The binder covered a mostly helical patch on FAD synthase from Actinoallomurus. The patch ran from a short loop along a helix bearing alanine, tryptophan, valine and threonine side chains, and on to a more polar stretch of histidine, glutamate and arginine. All structures and outcomes here came from computation, and none was measured at the bench.

Target sequence: MTSRRVATWGTFDGPLHPGHLHFLERCNDYGRLTVFLVHDITVKRLKLRDPIMPHQMRKANILRTDLVHDVVVGAPDPDVDMRSTLRFRPDVYCFGEDQLDAWSVTMRHELNRSGTHLVQIDRYRPDLYSTSALYFR

Starting design, a 92-residue minibinder: MSRAGRELLDRAGRLAAEFVRLARRGDTPPMRAVLLEALRVFLRFFPGSELIRDVARKVENGEPLDRQDMDFALELSRAFERQAREAREAAR

The predicted pose of the binder on its target:
Amino acid sequence: MTSRRVATWGTFDGPLHPGHLHFLERCNDYGRLTVFLVHDITVKRLKLRDPIMPHQMRKANILRTDLVHDVVVGAPDPDVDMRSTLRFRPDVYCFGEDQLDAWSVTMRHELNRSGTHLVQIDRYRPDLYSTSALYFR
Amino acid sequence: MSRAGRELLDRAGRLAAEFVRLARRGDTPPMRAVLLEALRVFLRFFPGSELIRDVARKVENGEPLDRQDMDFALELSRAFERQAREAREAAR
Repeated sequence: MTSRRVATWGTFDGPLHPGHLHFLERCNDYGRLTVFLVHDITVKRLKLRDPIMPHQMRKANILRTDLVHDVVVGAPDPDVDMRSTLRFRPDVYCFGEDQLDAWSVTMRHELNRSGTHLVQIDRYRPDLYSTSALYFR
Repeated sequence: MSRAGRELLDRAGRLAAEFVRLARRGDTPPMRAVLLEALRVFLRFFPGSELIRDVARKVENGEPLDRQDMDFALELSRAFERQAREAREAAR
């Protein structure tokens, strides 16, 4: 039996909130989900601050949801990390509408050019559920 | 971020802004000159990117840029412009 291999790339920082769960559920609707989790060093580089939780804790939180087939912690180098998702060759790549940074843009275009179907997932209650809204108001 | 990293990001942002401005007028030699310089700076952030490298090669060789090339260049430039602005504001 073939099932679609679904990938997403993200930080999933802090205790998982309803926004994270909604996103994972929507990704999971498209097939067997693998999360490419952003390494702590890469989070600091992308967001200019340390993550709330170390990536091993973030990985454990995601796996505990039972929404995700696997979680792969990325390299501490964004360029190397991006190539890991490309080498995975997902059938579907899901991304959040707020992923507008240069790394996210480059990854999406490279995946699309390699034949991956892109799906944008709408945010759930972004006024309530974001790291900024919860931790840095 | 190091001082060198902030300076490189600022340069990327300035080149990105200029490219976006020129692209509104169409695919012209001035636009291509700025785009090539921008892509070379962007490639320092993404040295493994085949896509940035391929678009830069097309510009350097005078080859046509299709819609996908232009969409990528514009979207990436807007991202660098935003990130450079955010970094400047955070340093205040």

At the start, the binder's fourth helix lay along the target from L100 to R113. A binder loop, residues 46 to 49, met target D79, A102, W103 and E110, and the beginning of the binder's third helix sat against target H109, E110 and R113. Each mutant was made from the best design so far and compared with it, and every edit refers to the binder.

E50S — predicted call: better. The glutamate, near the start of the third helix, had only grazed target E110. Serine hydrogen-bonded to target E110 and R113, and the backbone at binder positions 50 and 51 also bonded to E110, though binder D69 lost its salt bridge to R113. Replacing an acid beside another acid with a small hydrogen-bond donor probably explained the gain. E50S was kept.

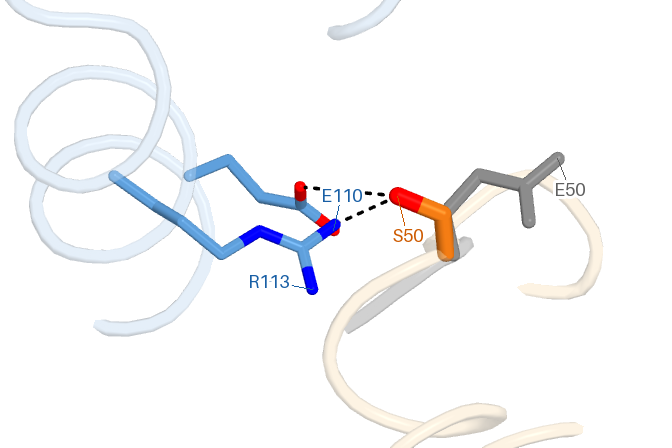
E50S beside target E110 and R113, with the old side chain in gray, the new one in orange and target residues in blue. The close-ups each come from a single predicted structure, whose polar contacts are dashed; the text goes by what most predictions agree on, which may be fewer bonds.

Against the target, E86K made for a worse predicted binder. Glutamate and lysine alike only brushed target L48 from this spot on the fourth helix, so the contacts did not explain the drop. E86 stayed.

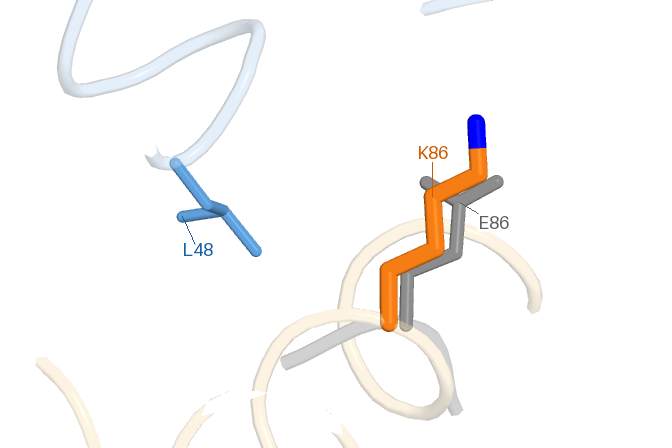
E86K with target L48.

F46Y with S50K brought no real predicted change from the best design so far. In the loop, tyrosine kept phenylalanine's packing on target A102 and W103 and added a hydrogen bond to the W103 backbone. Lysine gave up serine's bonds to target E110 and R113, and the salt bridge to R113 passed from binder D54 to D69. A gain may have offset a loss, but the effects could not be separated. Neither edit was kept.

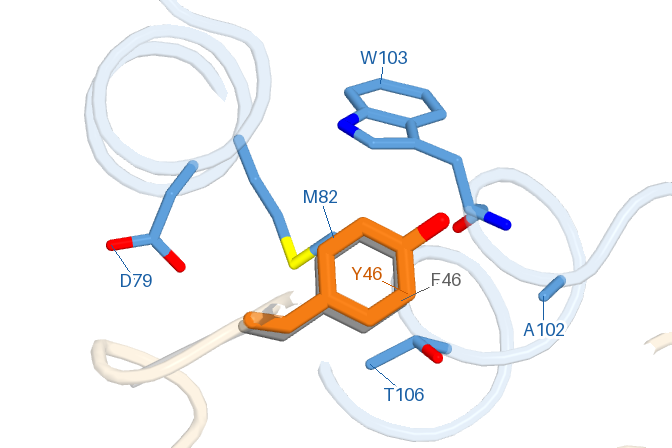
F46Y among target D79, M82, A102, W103 and T106.

For A79M, the predicted call was far worse. The binder's alanine, on the fourth helix, had sat against target D101 and A102, and with methionine there the complex could not be modelled reliably. Most likely the helix ran too close to the target to admit a long side chain. Alanine stayed.

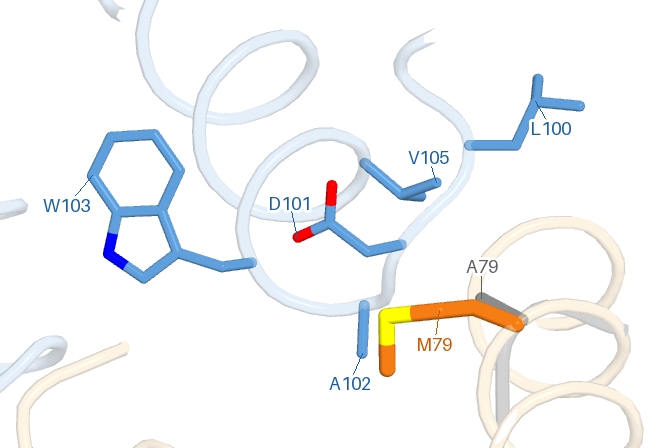
A79M laid onto the earlier design's pose, with target L100, D101, A102, W103 and V105.

F46L made for a better binder in the predictions. Phenylalanine had touched target A102 and W103, whereas leucine reached M82 and T106 as well, and binder F72 also settled onto T106. Binder Q68 and D69 regained their bonds to target R113, while S50 and L51 lost some hydrogen bonding. A branched aliphatic side chain seemed to fit this hollow better than a flat ring. F46L joined E50S.

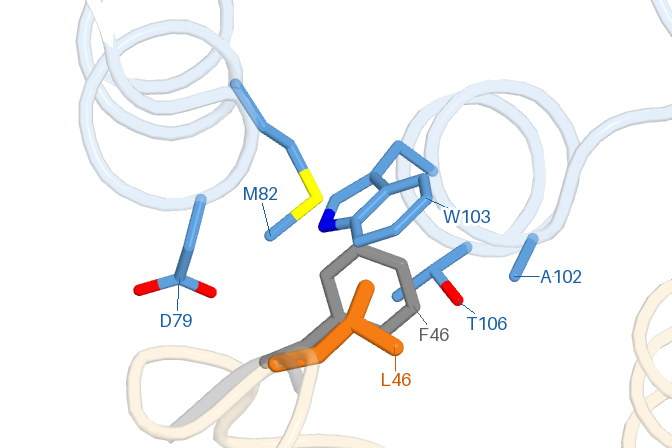
F46L among target D79, M82, A102, W103 and T106.

L46M was predicted to be about level with the best design so far. Methionine held on to target A102, W103 and T106 but lost M82, and binder S50 and L51 recovered their backbone bonds to target E110. A flexible hydrophobic side chain of similar size was apparently an adequate substitute. Leucine stayed.

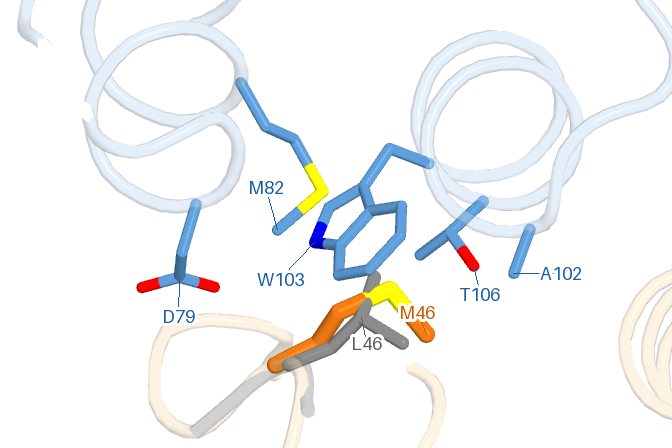
L46M among target D79, M82, A102, W103 and T106.

Q83E — predicted call: worse. The glutamine, on the fourth helix, had rested on target D101 and hydrogen-bonded to the backbone of target A102. Glutamate did the same but brought a negative charge close to D101, and binder L46 slipped off target M82 and T106. With the side chain's shape almost unchanged, repulsion was the likely cause. The edit was dropped.

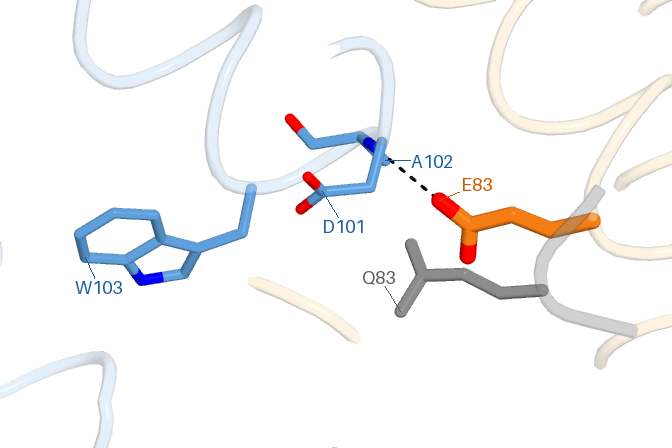
Q83E beside target D101, A102 and W103.

Together, L46V and F72I made for a far worse predicted binder. Valine kept target W103 and T106 but no longer reached M82 or A102. On the fourth helix, isoleucine kept target H109 but lost phenylalanine's contact with T106. Both smaller side chains probably left space unfilled, though the blame could not be divided between them. Both edits were discarded.

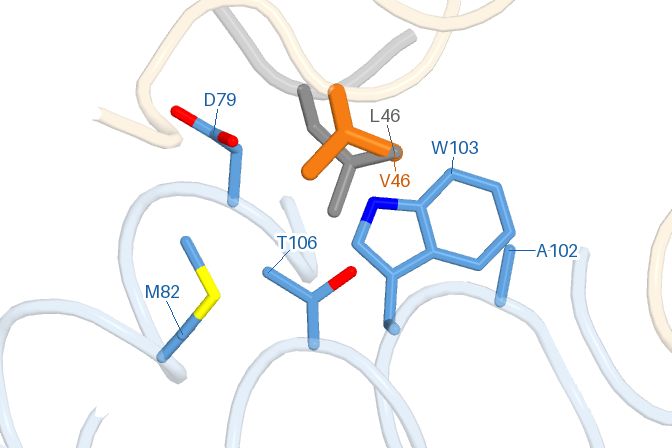
L46V among target D79, M82, A102, W103 and T106.

L76W was a large predicted regression from the best design so far. Tryptophan lay against target A102 from the fourth helix, as leucine had, but binder L46 shifted off target M82 and A102 and onto D79. The bulky ring seemed to disturb the neighbouring packing without finding a new partner of its own. Leucine stayed.

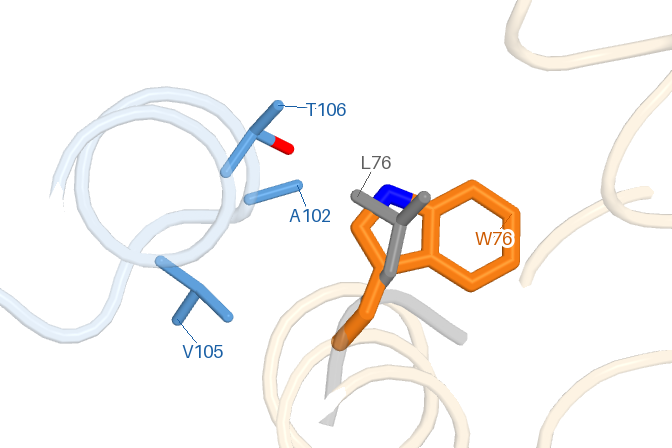
L76W facing target A102, V105 and T106.

The predicted call on A79W was far worse. Where the binder's alanine had fitted against target D101 and A102, tryptophan left the design with no dependable binding arrangement. As with methionine, this suggested too little room for a large side chain, and the edit was dropped.

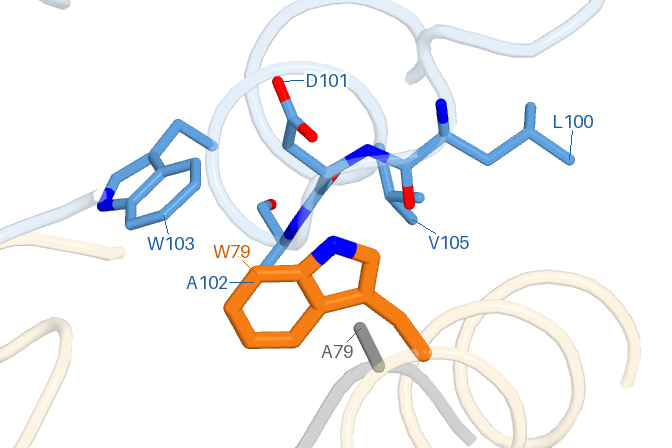
A79W with target L100, D101, A102, W103 and V105.

Against the target, E86A left the predicted binder essentially unchanged. Alanine skimmed target L48 just as glutamate had, and binder A90 lost its contact with that leucine. The acid therefore seemed dispensable, which hinted that the earlier drop had more to do with adding lysine than with removing glutamate. The edit was not kept.

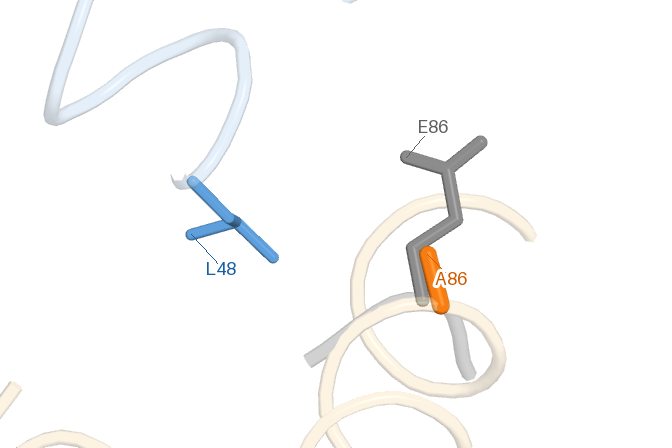
E86A with target L48.

F72N fell far below the best design so far in the predictions. Phenylalanine had covered target T106 and H109. Asparagine still touched H109 and even hydrogen-bonded to it, but lost T106, as isoleucine had. A new polar bond apparently could not replace the broad nonpolar face of the ring. F72 stayed.

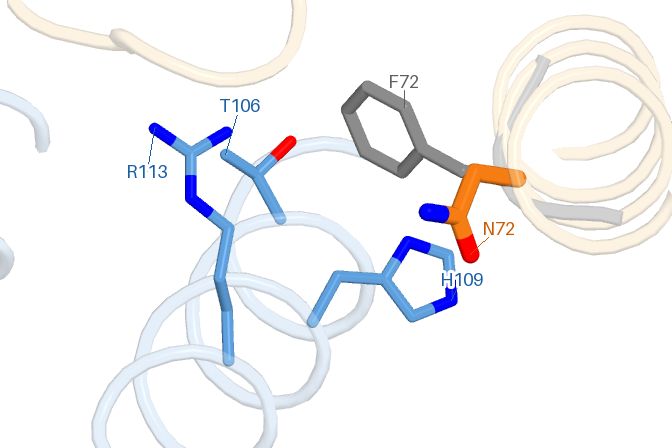
F72N near target T106, H109 and R113.

E75D — predicted call: no real difference. From the fourth helix, glutamate had leaned on target V105, formed a salt bridge with R108 and hydrogen-bonded to H109. The shorter aspartate kept only the bond to H109. The salt bridge and the V105 contact thus appeared to add little, as is common for exposed interactions that compete with water. E75 stayed.

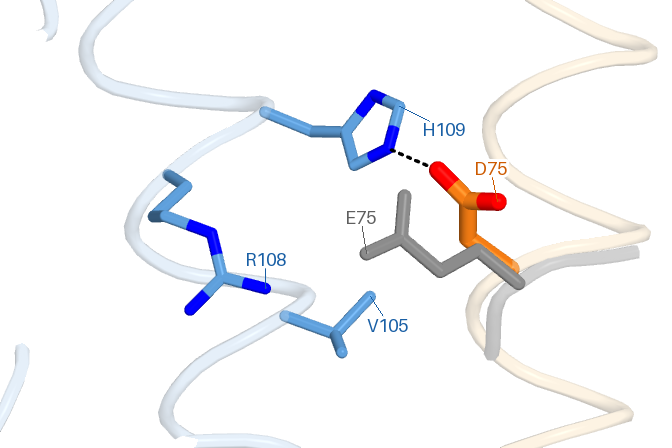
E75D near target V105, R108 and H109.

R21E combined with L46F made for a worse predicted binder. Position 21, on the first helix, had no lasting contact with the target as either arginine or glutamate. Phenylalanine at 46 lost target M82 and T106, and binder F72 came off T106 too. That lost packing was the more obvious suspect, although this mutant could not exclude an effect of the charge reversal. Neither edit was kept.

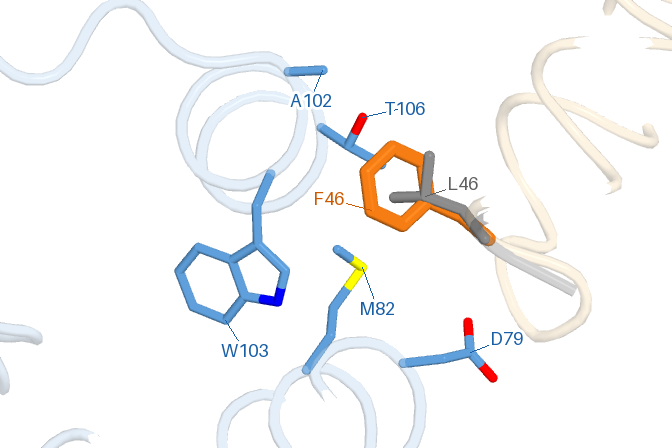
L46F among target D79, M82, A102, W103 and T106.

D69E with Q83M was a predicted improvement on the best design so far. At 69, on the fourth helix, glutamate lost aspartate's salt bridge to target R113 and found no stable partner, while binder D54 took over that bridge. At 83, methionine traded glutamine's hydrogen bond to the target A102 backbone for packing across D101, A102 and W103. Binder S50 and L51 also regained their backbone bonds to target E110. The wider nonpolar contact was a plausible source of the gain, but neither edit was tested alone. Both were carried forward.

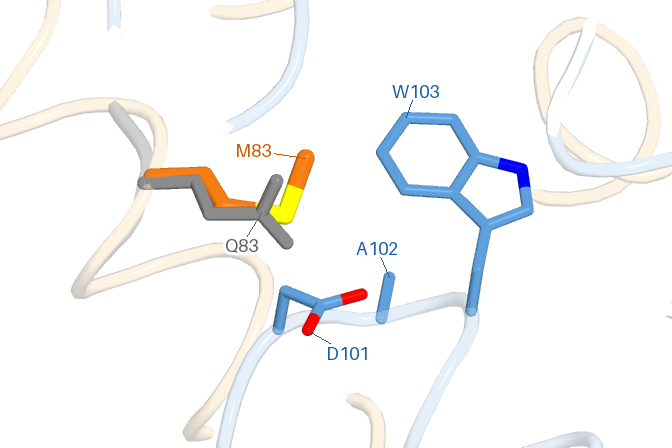
Q83M beside target D101, A102 and W103.

For L76V, the predicted call was about the same. Leucine had packed against target A102, while valine made only glancing contact with A102, V105 and T106. Set beside the tryptophan result, this suggested that the position tolerated a little less bulk far more readily than a lot more. Leucine stayed.

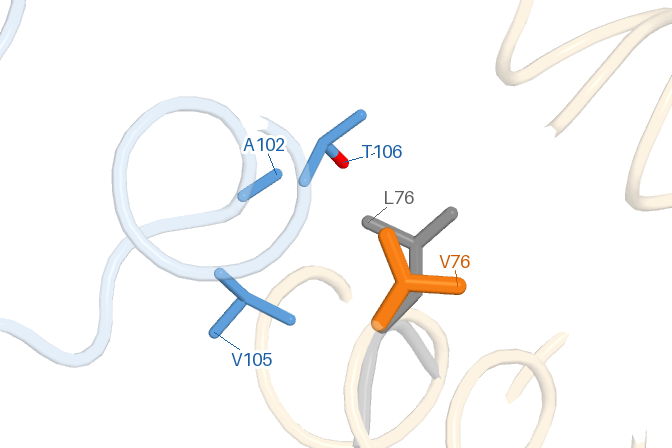
L76V facing target A102, V105 and T106.

Against the target, S50E plus A79V made for a worse predicted binder. Glutamate at 50 kept the backbone bond to target E110 but lost serine's side-chain bond. Valine at 79 still sat on target D101 and A102, yet binder M83 lost D101 and binder F45 lost its packing on target W103. The returning acid, mild crowding by valine, or both could have been responsible. Neither edit was kept.

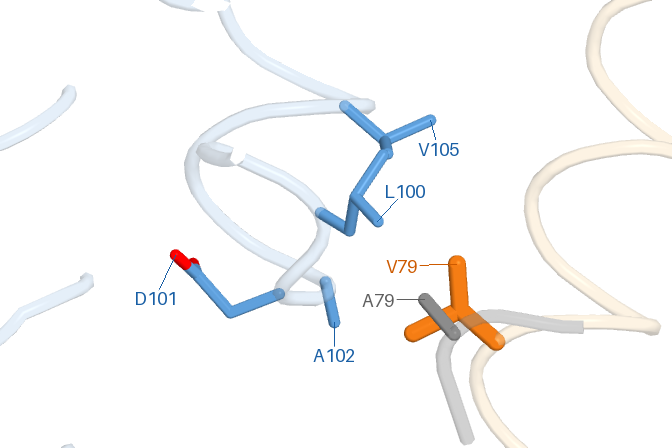
A79V with target L100, D101, A102 and V105.

L46F on its own was a predicted step back from the best design so far. The ring again touched target A102 and W103 without reaching M82 or T106. Binder F45, at the end of the second helix, lost its packing and backbone bond to W103, and binder F72 lost T106, although binder L76 gained target V105. This supported the view that leucine fitted better and let its neighbours settle too. Leucine stayed.

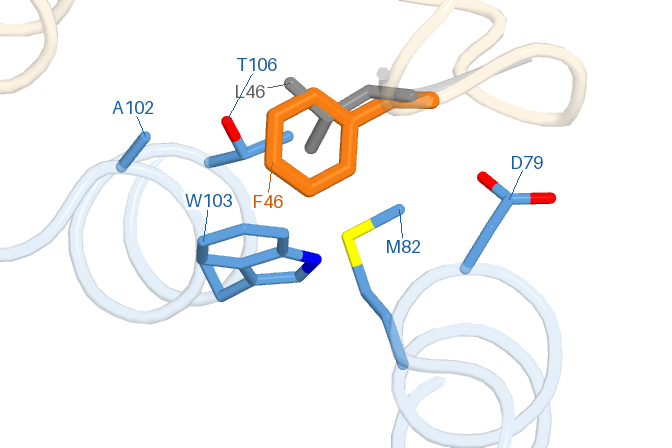
L46F among target D79, M82, A102, W103 and T106.

L51R — predicted call: far worse. Leucine, on the third helix, had nestled against target H109, E110 and R113. Arginine kept the backbone bond to E110 and still touched E110 and R113, but it lost H109 and put a positive charge next to R113. Repulsion and poorer packing probably both contributed. Charged as these target residues were, they seemed to prefer a nonpolar partner lying along their side chains. The edit was dropped.

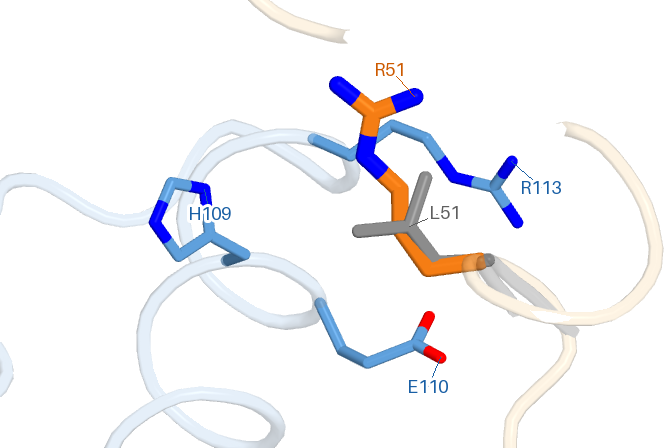
L51R against target H109, E110 and R113.

The best design overall carried F46L, E50S, D69E and Q83M. It was predicted to be a far better binder than the starting design, and its interface was modelled with confidence.

Final design: MSRAGRELLDRAGRLAAEFVRLARRGDTPPMRAVLLEALRVFLRFLPGSSLIRDVARKVENGEPLDRQEMDFALELSRAFERMAREAREAAR

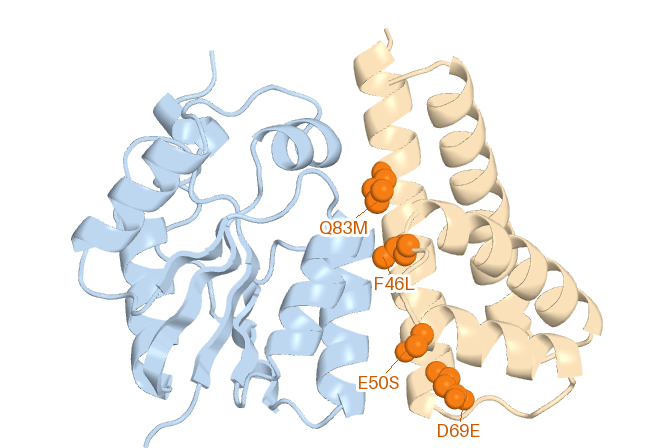
The whole final complex, with the target in pale blue, the binder in pale orange and the side chains that differ from the start as orange spheres.

On this target, the predictions favored a closely fitted nonpolar centre. Binder position 46 did best with a medium aliphatic side chain, leucine or methionine, against target A102, W103 and T106, with leucine also reaching M82. Phenylalanine was favored at 72, spanning target T106 and H109, and leucine at 51, against target H109, E110 and R113. Position 79 did best as alanine, tight against target D101 and A102, and 76 accepted leucine or valine. Methionine at 83 extended the packing to target W103, though its benefit was seen only together with D69E.

Around that centre, the predictions favored serine at binder position 50 to hydrogen-bond with target E110. The binder's loop also held target E110 through S49 and target D79 through P47 and G48. Salt bridges seemed less decisive, since the one to target R108 could be lost at no evident cost and the one to R113 moved between binder D54 and D69.

The things to avoid, by these predictions, were large side chains at binder positions 76 and 79, phenylalanine at 46, a small polar residue at 72 and, for reasons the contacts did not show, lysine at 86. Like charges at close range were also disfavored: an acid at 50 beside target E110, an acid at 83 beside target D101, and arginine at 51 beside target R113.